Target, a bacterial DUF4248 domain-containing protein: MPDEDFKIRSYGFQELAQLYLPHIQPRSASIRLRAWIDRSPELSQKLENLGLLKGCRILTPEMVREIVKVVGKP

Starting nanobody: QVQLVESGGGSAQPGGSLRLSCAVSGSISRIFTLGWFRQAPGKQRELVARIRSFDDSTNYADSVKGRFTISRDNGWNTVYLQSNSLKPEDSAVYYCNVFAERLGTDDEDDYWGQGTQVTVSS

Co-folded model of the target and the binder:
């Protein structure tokens, strides 16, 4: 089906944050996405287990899948 | 089974309004996102509006911002698209979409309605 929709793949952290919040500054979007993750202990733990460390800029497809299963698609 | 049924499509004059509804039913354990997409002849299907169950936050296509509003009922059984200030460029088949986990599985997937035609006279 030809469409323009969000795909589960690797993203830069800021890249993903901008998809959620396309109308604010990129750094602000990243801060907001980090805050969403930090406010969800279950998500934070799953991402840590998958290798997401403080300061990481790259999200693997599995990390992205876990984020969208909590926050929803951008 | 997950079933999405759109209604509220039809014809409108430029500047008019239509309210689209989508009834969501079936064996769903968790809804993550509800949305509306549209496809005009010869174009790719595009996102129109999305609402997230996490916090009711939304995203809109730039072409519809300020004119269209996505909303939902309290039970997440129905998603709406209030389409105001309609333009001929809004003519398309509109599809309801839900991104959800089915009851009894850990797998998430997208489910789609059949679509409803919106035609705005030129």
């Amino acid at each position: 089906m030809p469409d323009e929709d969000f795909k589960i793949r690797s993203y830069g952290f800021q890249e993903l944050a901008q998809l959620y919040l396309p109308h604010i500054q990129p750094r602000s979007a990243s801060i907001r996405l980090r805050a969403w993750i930090d406010r969800s202990p279950e998500l934070s733990q799953k991402l840590e287990n998958l290798g997401l460390l403080k300061g990481c800029r790259i999200l693997t497809p599995e990390m992205v899948r876990e984020i969208v299963k909590v926050v929803g698609k951008p | 089974q997950v079933q999405l049924v759109e209604s509220g499509g039809g014809s409108a004059q430029p500047g008019g309004s239509l309210r689209l509804s989508c009834a969501v039913s079936g064996s769903i354990s968790r809804i993550f996102t509800l949305g509306w997409f549209r496809q005009a002849p010869g174009k790719q299907r595009e996102l129109v509006a999305r609402i997230r169950s996490f916090d009711d936050s939304t995203n809109y296509a730039d072409s519809v911002k300020g004119r269209f509003t996505i909303s939902r009922d309290n039970g997440w059984n129905t998603v709406y698209l209030q389409s105001n200030s309609l333009k001929p460029e809004d003519s398309a088949v509109y599809y309801c979409n839900v991104f959800a986990e089915r009851l009894g599985t850990d797998d998430e997937d997208d489910y789609w309605g059949q679509g409803t035609q919106v035609t705005v006279s030129s």

On the target, the site spans helical residues, including Leu19, Tyr20, Trp36, Arg65 and Val68 to Val71, and loop residues, including Glu4, Asp5, His23 and Gly72 to Pro74. The nanobody meets it with its three binding loops (CDR1 to CDR3) and part of its framework. Numbering runs sequentially along each chain, not by an antibody scheme, and every mutation is in the nanobody. All structures and binding effects here are predicted by computer, not measured in a laboratory.

## Round 1

What follows from changing phenylalanine 54 to tyrosine in CDR2?

Predicted affinity falls sharply. Phe54 rests against the target's Trp36, Val70 and Val71, whereas the variant cannot be placed reliably. The added hydroxyl may be awkward on this greasy patch. The starting design remains the running best.

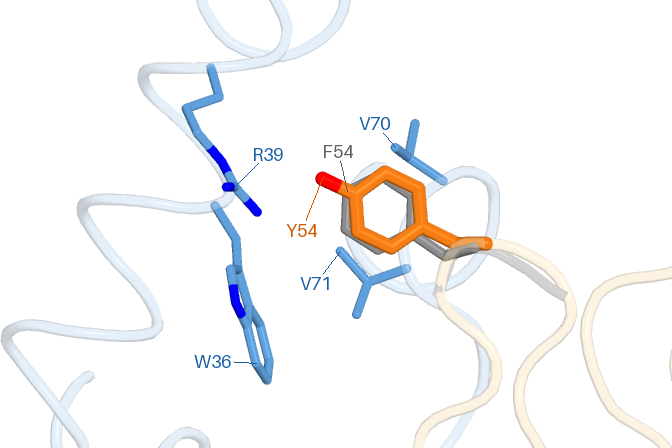
Phenylalanine 54 to tyrosine, overlaid on the earlier pose near target Trp36, Val70 and Val71, with the old side chain gray, the new one orange and target residues blue. Dashes in these pictures mark polar contacts in a single prediction; the text follows the consensus of the predictions, so the two can differ.

## Round 2

What is the joint effect of phenylalanine 32 to methionine in CDR1, with phenylalanine 99 to tyrosine and glutamate 108 to alanine in CDR3?

The predicted effect is negative. Residue 32 moves from the target's Lys69 to Gly72, and Tyr99 adds Gly72 to its contacts with Val68 and Lys73. Ala108 gives up glutamate's packing on Arg65 and Lys69 and its salt bridge to Arg65.

The nanobody also shifts, losing its Thr33 hydrogen bond and the contacts of Phe37 and Arg50 with target Asp5, while its Arg52 gains a bond to the Val71 backbone. No single mutation can be blamed, and none is kept.

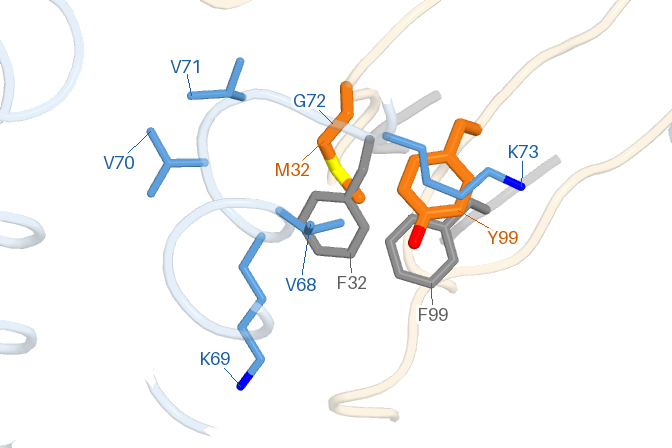
Phenylalanine 32 to methionine and phenylalanine 99 to tyrosine, beside target Val68 to Lys73.

## Round 3

How does aspartate 110 to methionine in CDR3 fare?

It brings a large fall in predicted affinity. Asp110 forms a salt bridge with the target's Lys73, although it also lies near the like-charged Asp5. With neutral methionine, no dependable pose emerges, suggesting that the bridge is worth more than relief from that repulsion. Aspartate stays.

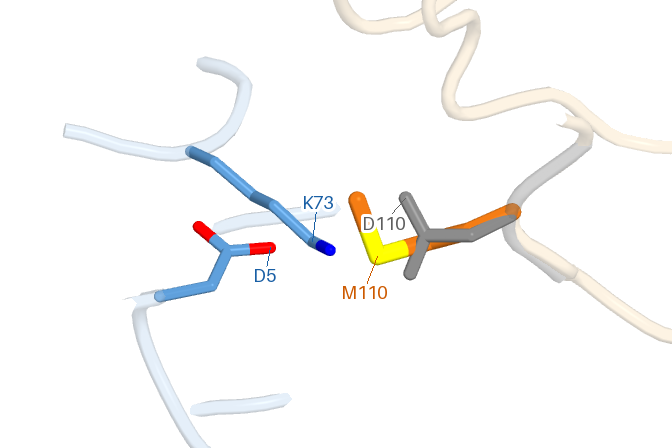
Aspartate 110 to methionine, overlaid on the earlier pose near target Asp5 and Lys73.

## Round 4

What happens when phenylalanine 32 to methionine, phenylalanine 54 to tyrosine and phenylalanine 99 to tyrosine come together?

Predicted affinity falls. The original rings lie against the target's Lys69 (Phe32), the Trp36 patch (Phe54), and Val68 and Lys73 (Phe99). The variant's placement is too uncertain to show what becomes of those contacts, and the running best is unchanged.

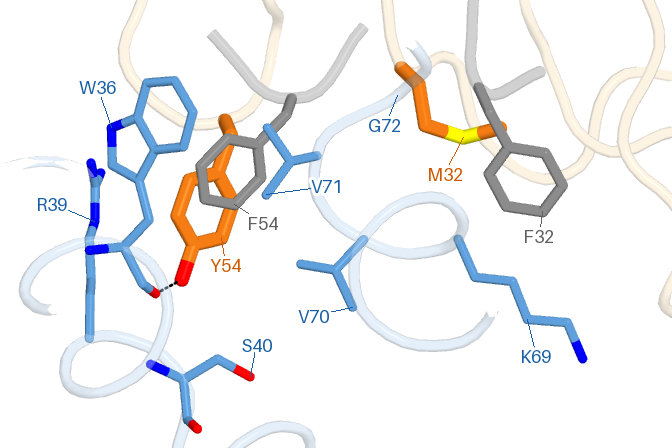
Phenylalanine 54 to tyrosine and phenylalanine 32 to methionine, near target Trp36, Lys69, Val70 and Val71.

## Round 5

What comes of arginine 50 to glycine, arginine 52 to phenylalanine and phenylalanine 54 to tyrosine, all in CDR2?

The predicted effect is strongly negative, and the variant finds no reliable pose. In the running best, Arg50 pairs with the target's Asp5 and hydrogen-bonds to the Pro74 backbone. Arg52 lies along Tyr20 and Val71 to Lys73, bonding to the Lys73 backbone. Losing both arginines is plausibly costly, but Tyr54 alone already does heavy damage in this background. All three are discarded.

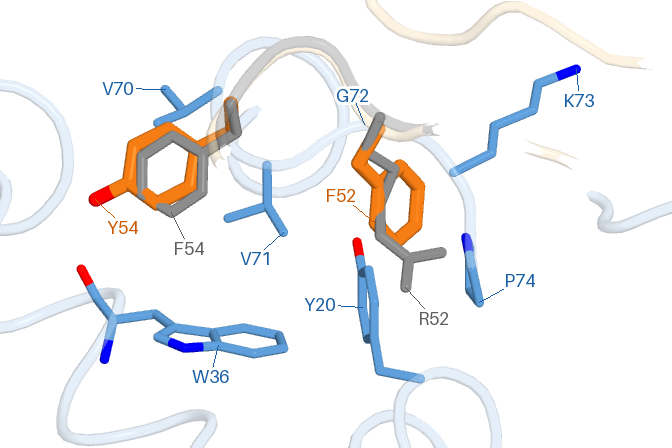
Arginine 52 to phenylalanine and phenylalanine 54 to tyrosine, overlaid on the earlier pose near target Tyr20, Trp36 and Val70 to Pro74.

## Round 6

How does the design respond to phenylalanine 54 to glutamine?

Predicted affinity falls steeply, with no trustworthy placement for the variant. A flexible, polar amide is probably a poor substitute for a flat, nonpolar ring against the target's Trp36, Val70 and Val71. Phe54 stays.

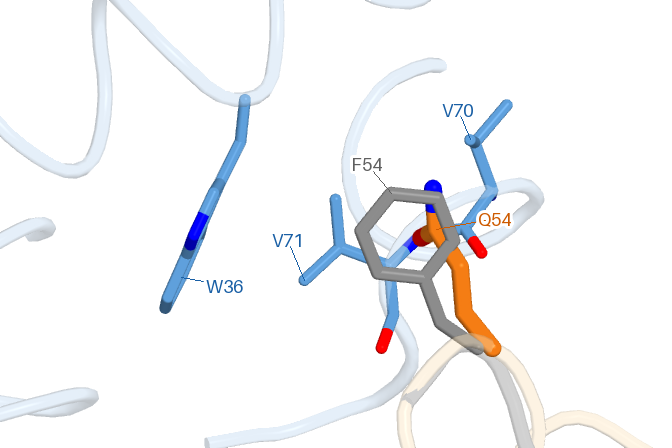
Phenylalanine 54 to glutamine, overlaid on the earlier pose near target Trp36, Val70 and Val71.

## Round 7

What is the result of threonine 33 to asparagine in CDR1, phenylalanine 54 to tyrosine, and aspartate 109 to glutamate in CDR3?

Predicted affinity rises. Asn33 keeps threonine's hydrogen bond to the target's Lys73 backbone and adds packing against Gly72 and Lys73. Tyr54 holds Val70 and Val71 but loses Trp36, and residue 109 has no lasting target contact in either form. In the framework, Arg45 gains a salt bridge to target Asp3.

The closer fit of Asn33 is a plausible cause, though it is not tested alone. Tyr54 is evidently tolerated in this company. All three mutations enter the new running best.

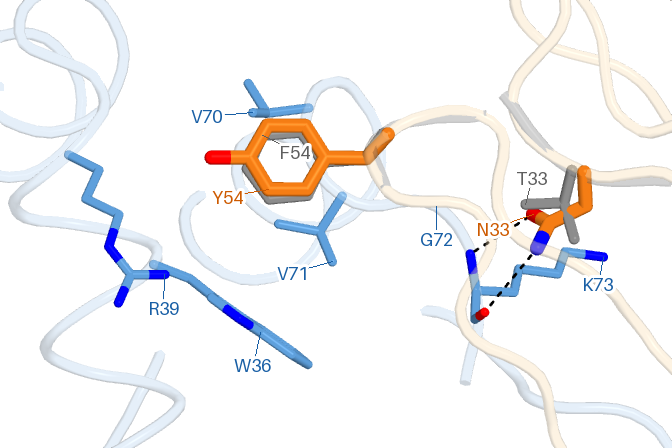
Phenylalanine 54 to tyrosine and threonine 33 to asparagine, near target Trp36 and Val70 to Lys73.

## Round 8

What does phenylalanine 32 to tyrosine do?

Predicted affinity is essentially unchanged. Either ring lies against the target's Lys69, so the hydroxyl seems to add little and cost little. The running best keeps Phe32.

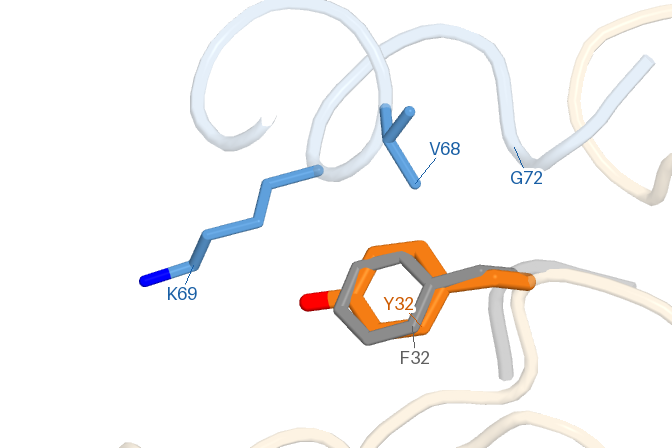
Phenylalanine 32 to tyrosine, beside target Val68, Lys69 and Gly72.

## Round 9

What follows from asparagine 59 to glutamate in CDR2?

The predicted effect is large and negative. Asn59 hydrogen-bonds to the backbone of target Leu19 and rests against Pro74, while the variant has no well-defined pose. Asparagine's amide can donate a bond to a backbone carbonyl, which a longer, negatively charged glutamate cannot, and this may explain the loss. Asn59 is retained.

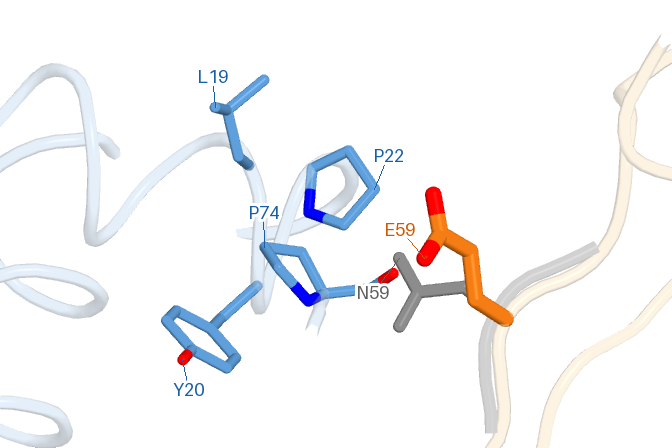
Asparagine 59 to glutamate, overlaid on the earlier pose near target Leu19, Tyr20, Pro22 and Pro74.

## Round 10

How does arginine 52 to lysine fare?

Predicted affinity falls. Lysine still touches the target's Tyr20 and Val71, but trades Gly72 for Pro74 and loses the hydrogen bond to the Lys73 backbone. The nanobody's Gln44, Arg45 and Asn59 also lose their links to Glu4, Asp3 and Leu19, respectively. Since the charge is the same, arginine's broad, hydrogen-bonding tip is probably what matters. Arg52 stays.

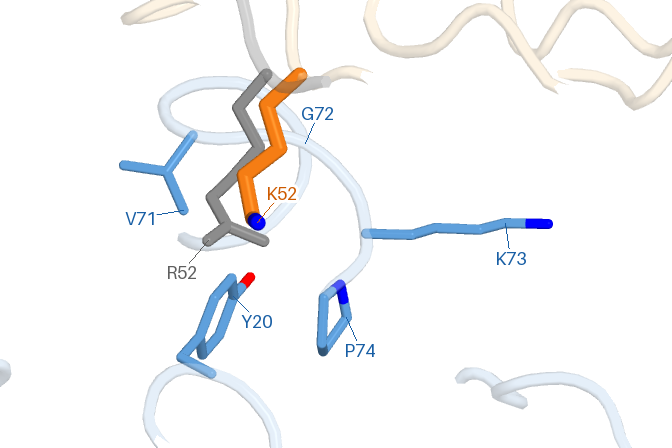
Arginine 52 to lysine, near target Tyr20 and Val71 to Pro74.

## Round 11

What happens on changing tyrosine 54 to phenylalanine?

The predicted effect is positive. The ring keeps the target's Val70 and Val71, regains Trp36 and also reaches Arg39, apparently settling better without the hydroxyl. This suggests that the gain in round 7 comes from Asn33, Glu109 or both, in spite of Tyr54. The design with Phe54, Asn33 and Glu109 becomes the running best.

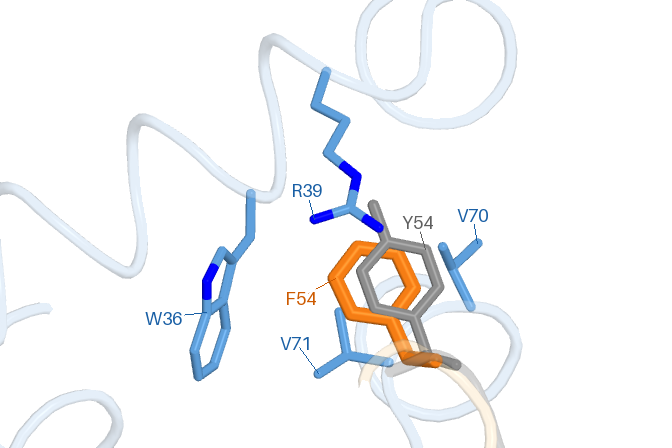
Tyrosine 54 to phenylalanine, near target Trp36, Arg39, Val70 and Val71.

## Round 12

What is the effect of aspartate 110 to tryptophan?

Predicted affinity falls a long way, and the variant cannot be positioned with confidence. Tryptophan is bulky and, like methionine, cannot form the salt bridge to target Lys73. The shared loss of negative charge is the simplest explanation for both results. Asp110 remains.

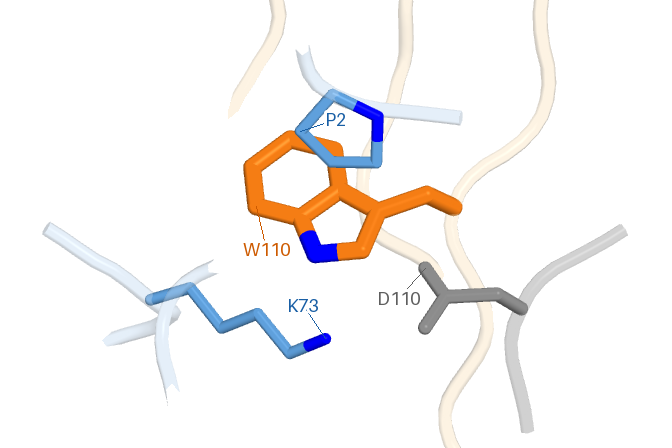
Aspartate 110 to tryptophan, overlaid on the earlier pose near target Pro2 and Lys73.

## Round 13

What comes of glutamate 108 to leucine?

The predicted effect is negative. Leucine still leans on the target's Lys69 but loses both the packing and the salt bridge with Arg65, while the nanobody's Arg52 picks up a contact with Pro74. This basic stretch of helix appears to prefer an acidic partner, in keeping with the result for the design carrying Ala108. Glutamate is kept.

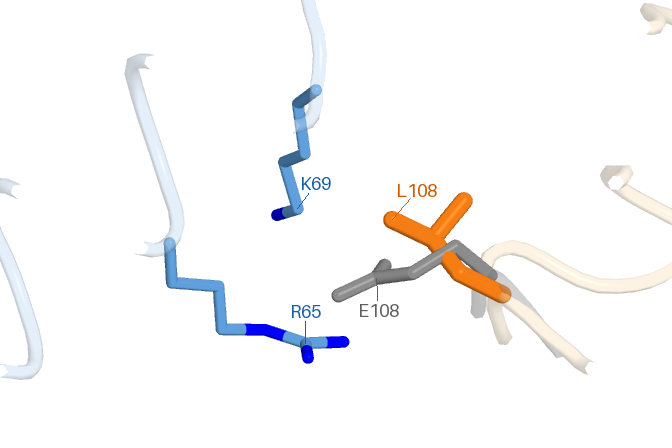
Glutamate 108 to leucine, beside target Arg65 and Lys69.

## Round 14

How does the design respond to aspartate 55 to asparagine in CDR2?

Predicted affinity rises. Asp55 only grazes the target's Trp36, and Asn55 only brushes Trp36 and Arg39. Meanwhile, the nanobody's Arg30 loses a hydrogen bond to the Lys69 backbone. These contacts do not explain the gain. Asn55 is carried forward in the new running best.

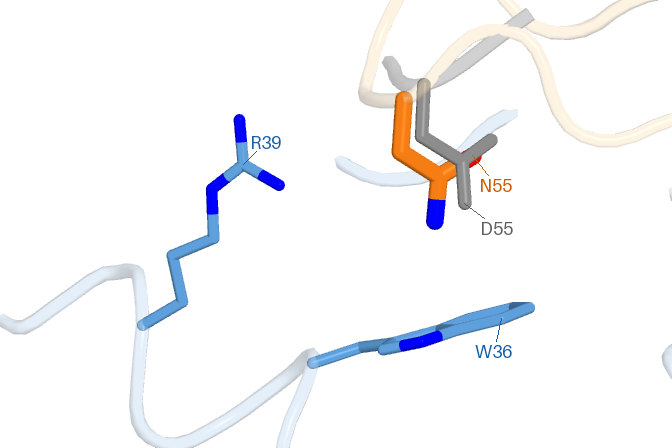
Aspartate 55 to asparagine, near target Trp36 and Arg39.

## Round 15

What does phenylalanine 32 to methionine do on its own?

The predicted effect is about neutral. Packing against the target's Lys69 gives way to glancing contacts with Val68, Lys69, Val71 and Gly72, and the nanobody's Arg30 recovers its bond to the Lys69 backbone. The changes may offset each other, and a ring seems optional here. The running best retains Phe32.

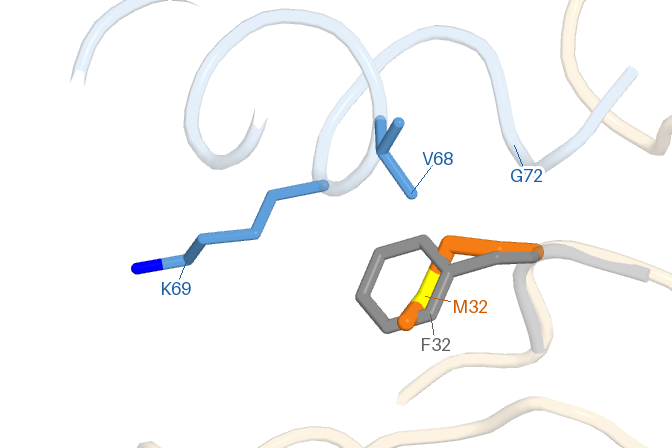
Phenylalanine 32 to methionine, beside target Val68, Lys69 and Gly72.

## Round 16

What is the joint effect of phenylalanine 54 to tyrosine, asparagine 59 to glutamine and aspartate 110 to tyrosine?

Predicted affinity falls heavily, and no reliable pose is found. The mutations alter the ring on the target's Trp36 patch, lengthen the side chain that bonds to Leu19, and remove the charge that pairs with Lys73. Earlier rounds show each position to be sensitive, but their shares cannot be separated here. None is adopted.

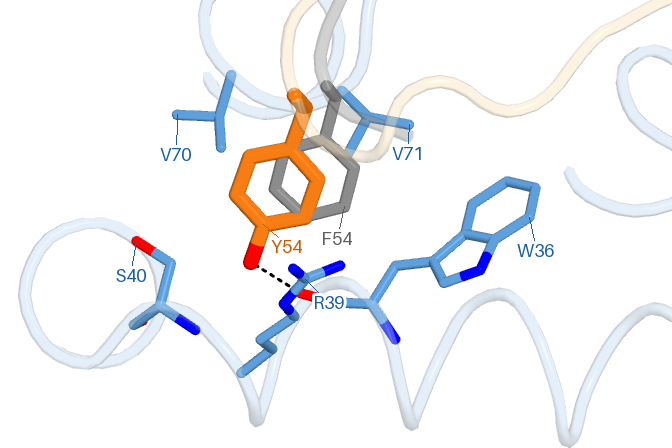
Phenylalanine 54 to tyrosine, near target Trp36, Arg39, Val70 and Val71.

## Round 17

What happens with phenylalanine 32 to valine, asparagine 33 to glutamate, and aspartate 106 to asparagine in CDR3?

The predicted effect is strongly negative, leaving the variant's placement uncertain. In the running best, Phe32 covers the target's Lys69 and Asn33 fits against Gly72 and Lys73. Asp106 forms a salt bridge with Lys69 and a backbone hydrogen bond with Arg65. Shrinking the first side chain, charging the second and neutralizing the third could each contribute. The running best stands.

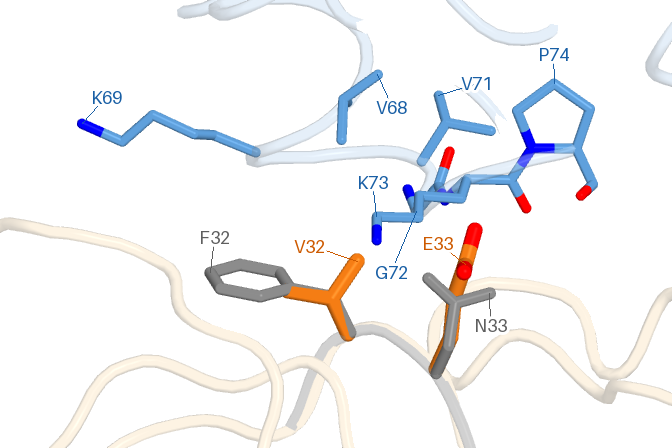
Asparagine 33 to glutamate and phenylalanine 32 to valine, overlaid on the earlier pose near target Val68, Lys69 and Val71 to Pro74.

## The overall best

The best design comes from round 14 and carries threonine 33 to asparagine, aspartate 55 to asparagine and aspartate 109 to glutamate. Its predicted affinity is far above that of the start, and its interface is modelled with confidence.

Final nanobody: QVQLVESGGGSAQPGGSLRLSCAVSGSISRIFNLGWFRQAPGKQRELVARIRSFNDSTNYADSVKGRFTISRDNGWNTVYLQSNSLKPEDSAVYYCNVFAERLGTDDEEDYWGQGTQVTVSS

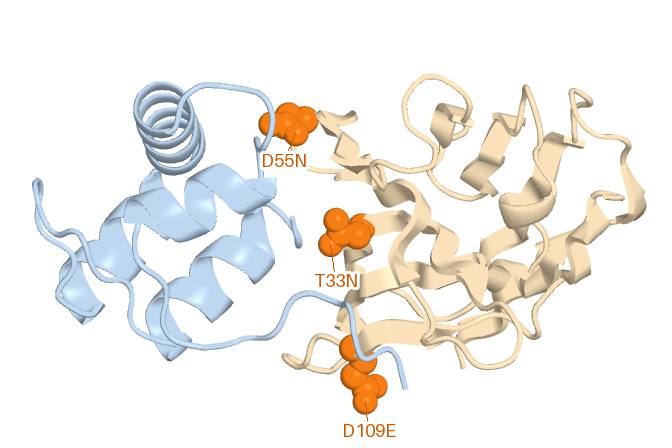
The whole final complex, with the target pale blue, the nanobody pale orange and the side chains that differ from the start as orange spheres.

## What this target wants

The predictions favor phenylalanine at nanobody position 54, against the target's Trp36, Arg39, Val70 and Val71. They also favor acidic CDR3 residues facing the target's basic ones: Asp110 at Lys73 and Glu108 at Arg65. Asp106 pairs with Lys69 in the same way, though it is never changed alone.

The target's exposed backbone is best met by Arg52 at Lys73 and Asn59 at Leu19. Asn33, Arg50 and Phe99 also gather around Lys73, with Arg50 bridging to Asp5, but their individual worth is untested. Asparagine is preferred to aspartate at 55 for reasons that remain unclear, and position 32 accepts phenylalanine, tyrosine or methionine.

The predictions argue against a hydroxyl or amide at 54, uncharged replacements at 108 or 110, glutamate at 59, and lysine in place of Arg52.